Designing a minibinder against a halobacterial output domain

A surface that mixes charged and nonpolar side chains poses a chemical problem: covering the nonpolar groups is favorable, but stripping water from the charges beside them is costly. The target here, a halobacterial output domain-containing protein from Halobacteriales, presented such a site, mostly helical, with arginines lying among leucines and a short loop nearby.

Target sequence: MGGETLRRAGIRLEEASETVENGLISKRLARLADQCRSLADRDPDADQLARLETTIRSASRRLDGDVAVTVRRAGQDVVVYRDQRE

Starting minibinder, 93 residues: MNKKEILKQLVNEKYSVLEKIDDLLYSPDFGSEEYIKQLDELEDEAFAYFKAIKKLVKNNDASKKIRKKVKEIKEKKGDDLESIKELRKLVFN

Computed backbone of the complex, before any changes:
Amino acid sequence: MGGETLRRAGIRLEEASETVENGLISKRLARLADQCRSLADRDPDADQLARLETTIRSASRRLDGDVAVTVRRAGQDVVVYRDQRE
Amino acid sequence: MNKKEILKQLVNEKYSVLEKIDDLLYSPDFGSEEYIKQLDELEDEAFAYFKAIKKLVKNNDASKKIRKKVKEIKEKKGDDLESIKELRKLVFN
């Protein structure tokens, strides 16, 4: 099972959720981290992965600086995971 | 409407928006374009309400307890449903 890349994305999103100053955005990021971990256990299909990537990218637009970079790297992890499964 | 009533209204509206955000975050519609649009719009609305609350409270229209709670929310990442519920409780007492 190649779920380690999605779990890494989840770790990055959890770290970002702990760093951001706004509680609303923090909760949004924590929810995304939970989604990454859940999908890592369940062999997600391409549509689920595309939705996850899009939602992470949208969240990154709310952010600045190092936290935005961390969240964008989580999106890249999802893309890597998807490519590994082809 | 006097400033105390405006504060009550703003806090009620903020709380309502936060409830909608919470419902949306856990909806089965995760990741759709509509989901993202609604979440972004609700978050912008929530930000605007809290900005208005801060401005009204900063002008010393509110009790010391209310000013302290708003400061705590601002400084401790407390812009969430439970923190605004507590603020509402203070404002309506």

All structures and binding outcomes below were predicted by computer, and none was measured. Each variant was made from the best design so far, called the incumbent, and ranked against it. Mutations always refer to the binder.

The first variant combined L18I and L25Q in helix 1. Leu18 had rested on target Leu24, while Leu25 had packed against target Lys27 and Arg28 and made a backbone hydrogen bond to Arg31. The variant ranked far worse. Ile18 kept its partner, but Gln25 touched only target Arg31. Lysine and arginine have hydrocarbon stems beneath their charged tips, and leucine probably covered these better.

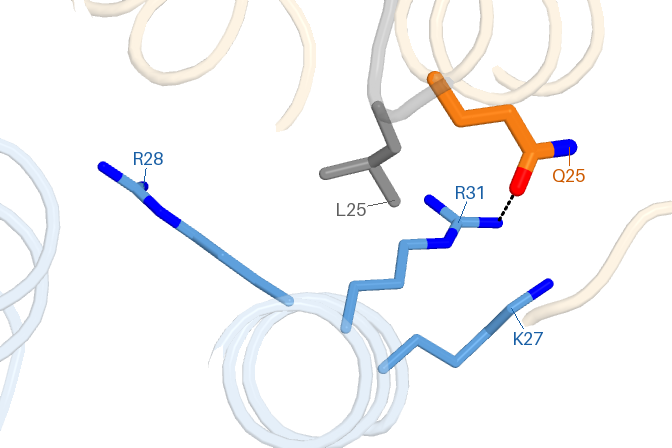
L25Q beside target Lys27, Arg28 and Arg31, with the old side chain gray, the new one orange and target residues blue. In every panel, a dashed line is a polar contact in that particular model; some don't hold up in repeat predictions, and the text doesn't count them.

Next came F30W and D80E. Phe30, in a loop, had lain against target Leu32, Gln35, Leu52 and Thr55, with a backbone hydrogen bond to Arg51; Asp80, in helix 4, had no stable partner. The pair was predicted to be tolerated, without gain, and was not kept. Trp30 met target Gln35, Leu39, Arg51 and Leu52, and Glu80 reached target Leu24, while binder Phe47 lost its packing. Gains and losses may have cancelled.

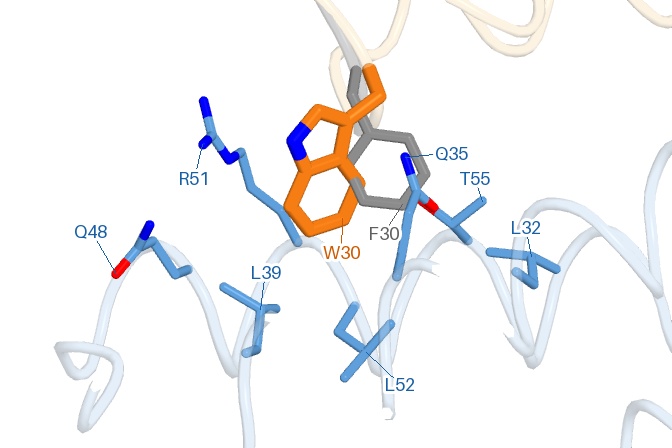
F30W among target Leu32, Gln35, Leu39, Arg51, Leu52 and Thr55.

I36N and D79F altered a helix 2 isoleucine that touched target Thr54 and Ser58, and a loop aspartate that packed against target Leu24 and bonded to it backbone to backbone. This design ranked worse. Asn36 retained only the serine contact, Phe79 kept the packing without the hydrogen bond, and binder Phe47 left target Leu24 and Ile25. Any of these losses could have contributed.

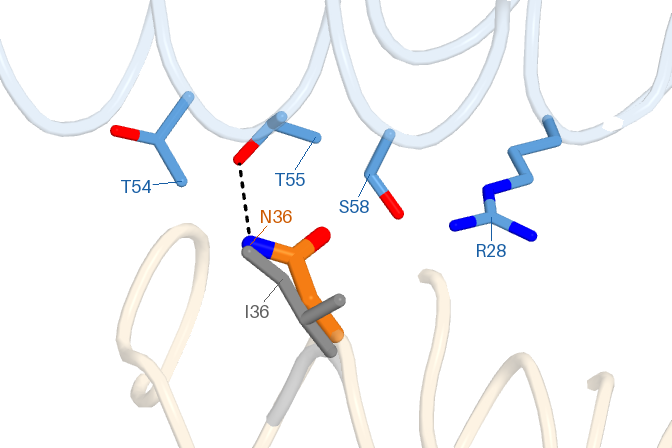
I36N near target Arg28, Thr54, Thr55 and Ser58.

Another variant paired S32D with E43W. Ser32, in a loop, had only grazed target Arg51, whereas Glu43 in helix 2 had formed salt bridges with target Arg28 and Arg62. The mutations were predicted to be severely damaging. The binder could not be placed reliably, so contacts offered no explanation, although a bulky, neutral ring could not have preserved those bridges.

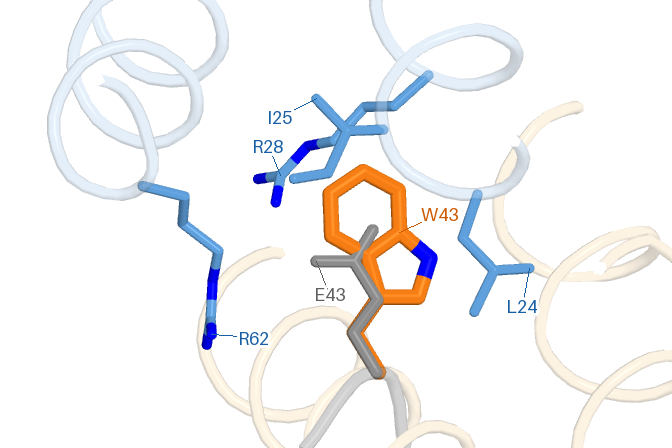
E43W with target Leu24, Ile25, Arg28 and Arg62.

L18F, F30L and K77F were made together. Leu18 had touched target Leu24, Phe30 had covered the patch around target Leu52, and the loop residue Lys77 had hydrogen-bonded to the backbone of target Glu18, Thr19 and Val20. The result ranked far worse, and its bound arrangement was uncertain. Phenylalanine cannot donate lysine's side-chain hydrogen bonds, but the altered shapes at the other positions may have mattered as much.

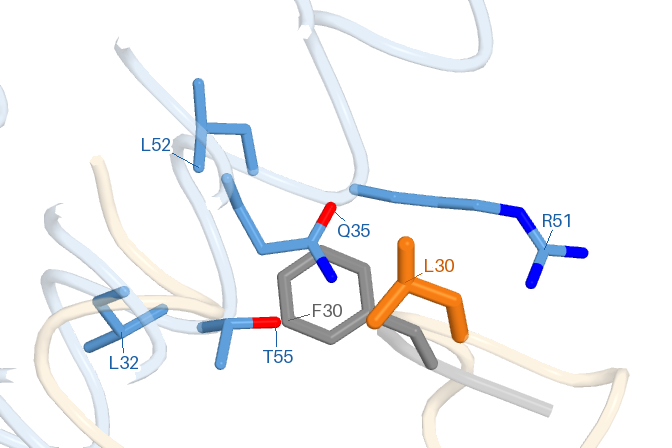
F30L laid onto the earlier design's pose, near target Leu32, Gln35, Arg51, Leu52 and Thr55.

L25V and D79N changed the leucine lying across target Lys27 and Arg28 and the aspartate bonded to target Leu24. Heavy damage to binding was predicted. Val25 reached only target Arg31, and Asn79 touched target Gly23 and Leu24 without the backbone bond. Valine is nonpolar but shorter than leucine, which suggested that reach and shape counted at position 25.

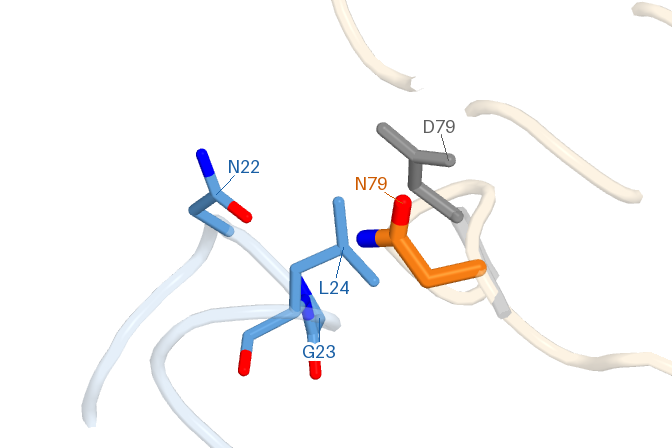
D79N beside target Asn22, Gly23 and Leu24.

D22N and F47L replaced a helix 1 aspartate paired with target Lys27 and a helix 2 ring resting on target Leu24 and Ile25. The variant ranked about level with the incumbent, which stayed. Asn22 had no lasting contact, and Leu47 merely brushed the target's own Asn22. Apparently neither the old salt bridge nor the aromatic packing was essential.

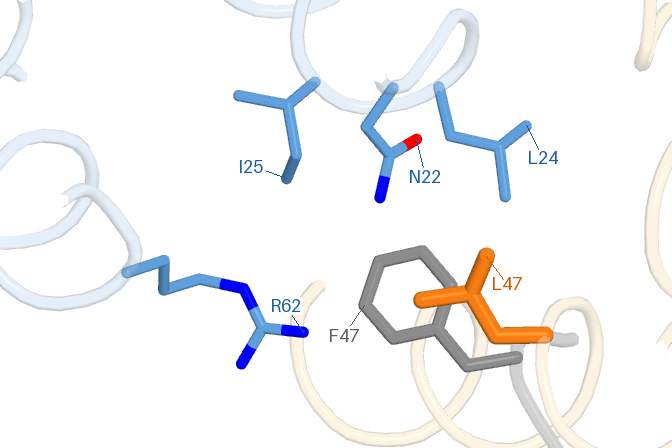
F47L near target Asn22, Leu24, Ile25 and Arg62.

F30W was then combined with D40E. Phe30 had occupied the patch around target Leu52, and Asp40 in helix 2 had made a salt bridge to target Arg28 and a backbone hydrogen bond to Arg62. This variant ranked better and became the incumbent. Trp30 lay against target Gln35, Arg51 and Leu52, keeping the backbone bond to Arg51, while Glu40 traded target Arg28 for a bridge to Arg61 and a hydrogen bond to Ser58. Since F30W had brought no gain alongside D80E, the benefit may have come from Glu40 or from the combination.

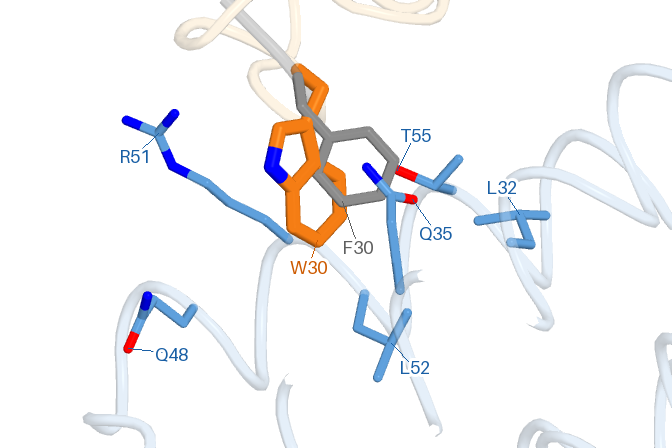
F30W with target Leu32, Gln35, Gln48, Arg51, Leu52 and Thr55.

E43P and D79K replaced the glutamate bridging target Arg28 and Arg62 and the aspartate bonded to the backbone of target Leu24. The design ranked far worse, with no dependable model of the complex. Proline tends to disrupt helices, and the overall shift toward positive charge probably suited this arginine-rich surface poorly.

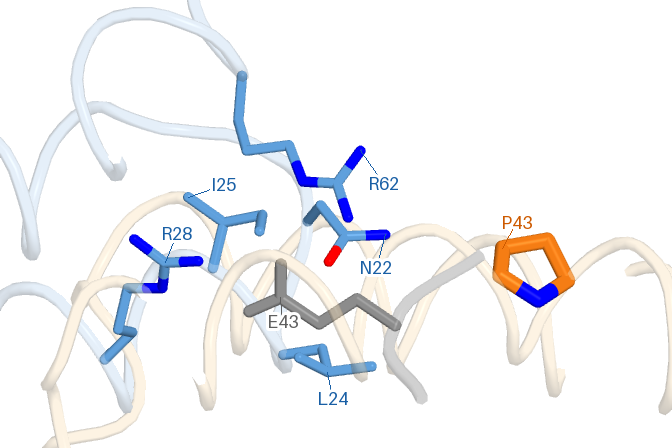
E43P superimposed on the earlier design's pose, near target Leu24, Arg28 and Arg62.

W30I and E43K exchanged the ring on target Gln35, Arg51 and Leu52 and that same bridging glutamate. These mutations were predicted to be highly damaging, and no clear binding geometry emerged. A lysine would be expected to repel the target's arginines, and isoleucine may have covered too little of the ring's patch.

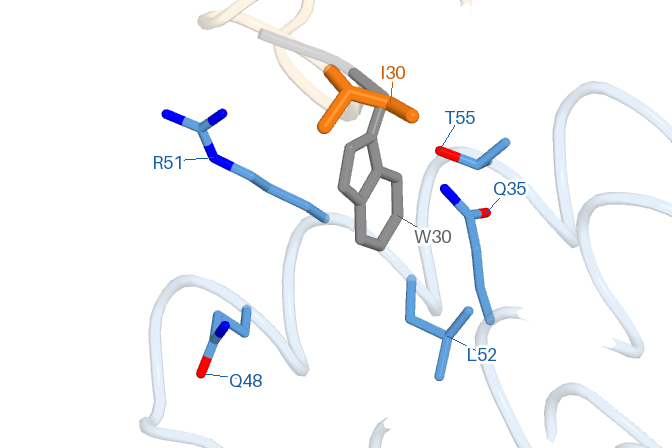
W30I laid onto the earlier design's pose, beside target Gln35, Arg51 and Leu52.

L25D, Y26Q and P28W spanned helix 1 and the following loop. Leu25 had covered target Lys27 and Arg28, Tyr26 had leaned on target Arg31, and Pro28 had scarcely reached target Arg51. Together they ranked far worse. Asp25 formed a salt bridge with target Arg31 but gave up the leucine's contacts, and neither Gln26 nor Trp28 found a steady partner. A new charge pair seemingly could not repay the lost packing.

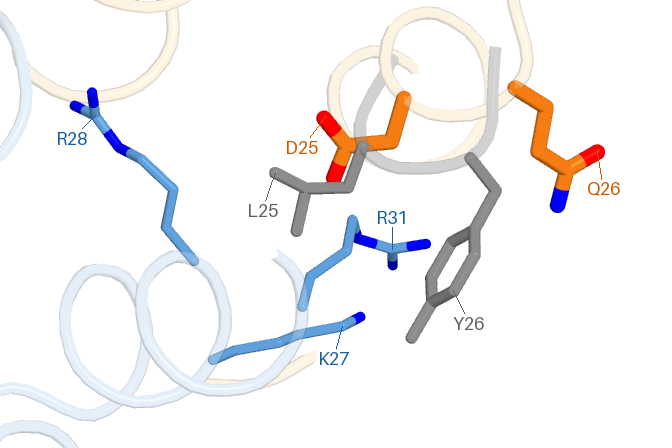
L25D and Y26Q facing target Lys27, Arg28 and Arg31.

L25K and D80S changed the leucine on target Lys27 and Arg28 and an aspartate in faint contact with target Gly23. The predicted effect was strongly damaging. No trustworthy pose was obtained, but a positive charge placed among the target's basic residues was a plausible cause.

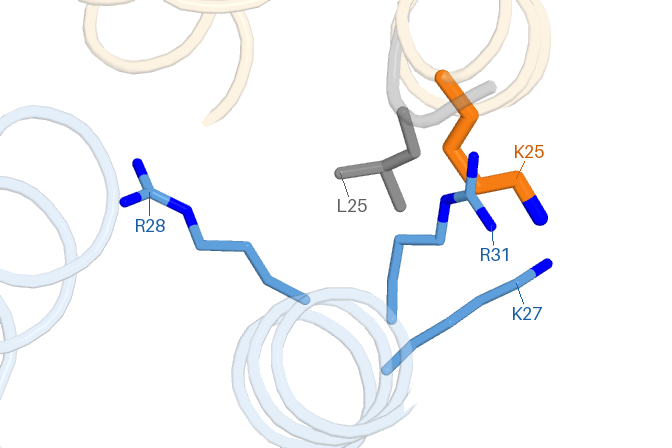
L25K overlaid on the earlier design's pose, with target Lys27, Arg28 and Arg31.

L18V, D22Y and D80E followed. Leu18 had touched target Leu24, Asp22 had paired with target Lys27, and Asp80 had skimmed target Gly23. The set was predicted to be advantageous, and all three were carried forward. Val18 held the same partner, Tyr22 lay against target Lys27, and Glu80 packed against target Gly23 and Leu24. Binder Tyr26 gained a hydrogen bond to that lysine, and binder Glu40 switched from target Arg61 to Arg28. Fuller coverage of this target helix may have helped, though no single mutation could be credited.

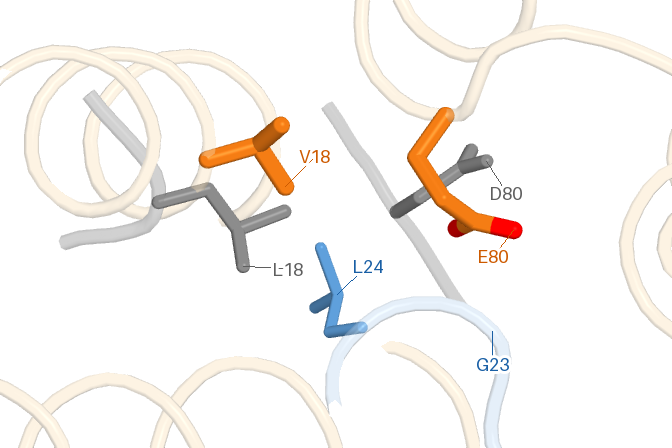
D80E and L18V around target Gly23 and Leu24.

I36D and E43A replaced the isoleucine then touching target Thr54, Thr55 and Ser58 and the glutamate paired with target Arg28 and Arg62. Against the incumbent, the variant ranked far worse. Asp36 bridged to target Arg28 and hydrogen-bonded to Thr55, while Ala43 touched target Ile25. An acid at position 36 apparently could not stand in for one that engaged both arginines, and losing the isoleucine may have added to the cost.

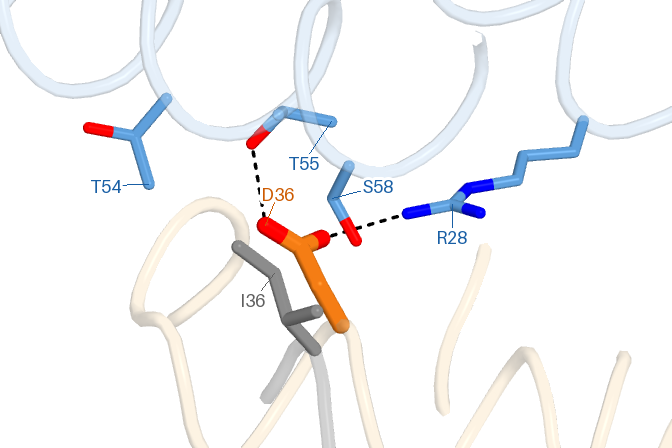
I36D near target Arg28, Thr54, Thr55 and Ser58.

E40D and F47N both fell in helix 2. Glu40 had engaged target Arg28, Ser58 and Arg62, while Phe47 by then only grazed target Asn22. The variant ranked better and took over as incumbent. The restored Asp40 formed salt bridges with both arginines, and Asn47 hydrogen-bonded to target Asn22. The added charge pairing, the exchange of an underused ring for a polar group, or both could explain the gain.

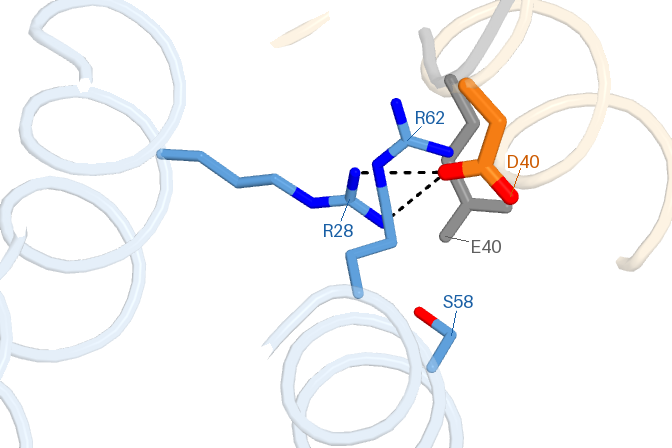
E40D beside target Arg28, Ser58 and Arg62.

Y22D and Y26K replaced the helix 1 tyrosines that lay against target Lys27, with Tyr26 also hydrogen-bonding to it and touching target Arg31. The pair was predicted to be damaging. Asp22 regained its salt bridge to the lysine, but Lys26 hardly reached the arginine. Lost aromatic packing and repulsion of the new positive charge were both possible reasons.

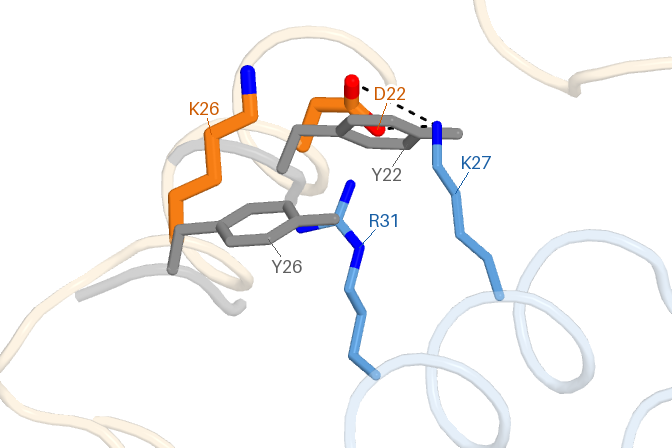
Y26K and Y22D with target Lys27 and Arg31.

The best design overall was the incumbent produced by E40D and F47N. It carried L18V, D22Y, F30W, F47N and D80E relative to the start, ranked far better than the start, and had a confidently predicted interface.

Final sequence: MNKKEILKQLVNEKYSVVEKIYDLLYSPDWGSEEYIKQLDELEDEANAYFKAIKKLVKNNDASKKIRKKVKEIKEKKGDELESIKELRKLVFN

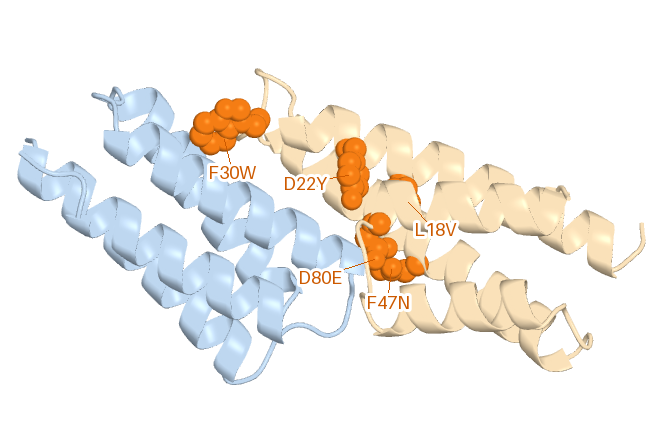
The whole final complex, with the target pale blue, the binder pale orange and side chains that differ from the start as orange spheres.

The predictions favored a binder that met the target's basic residues with both charge and packing. On helix 2, the acids Asp40, Glu43 and Asp44 paired with target Arg62, the first two also with Arg28, and nonpolar Ile36 and Leu39 packed alongside. On helix 1, Leu25 and tyrosines at 22 and 26 covered target Lys27, Arg28 and Arg31. The favored binder also had an aromatic ring at 30 against target Leu52, aliphatic residues at 18 and 21 and glutamate at 80 around target Leu24, and hydrogen bonds from Asn47 and Lys76 to the target's loop region.

The changes to avoid, by these predictions, were removing the acid at 43, putting a shorter, polar or charged residue at 25, replacing the ring at 30 with an aliphatic group, and making 36 polar. Substitutions at 79 also appeared only in variants that ranked lower. Because every mutation came with others, the firmest lessons were those that recurred most: the predictions favored keeping leucine at 25 and glutamate at 43.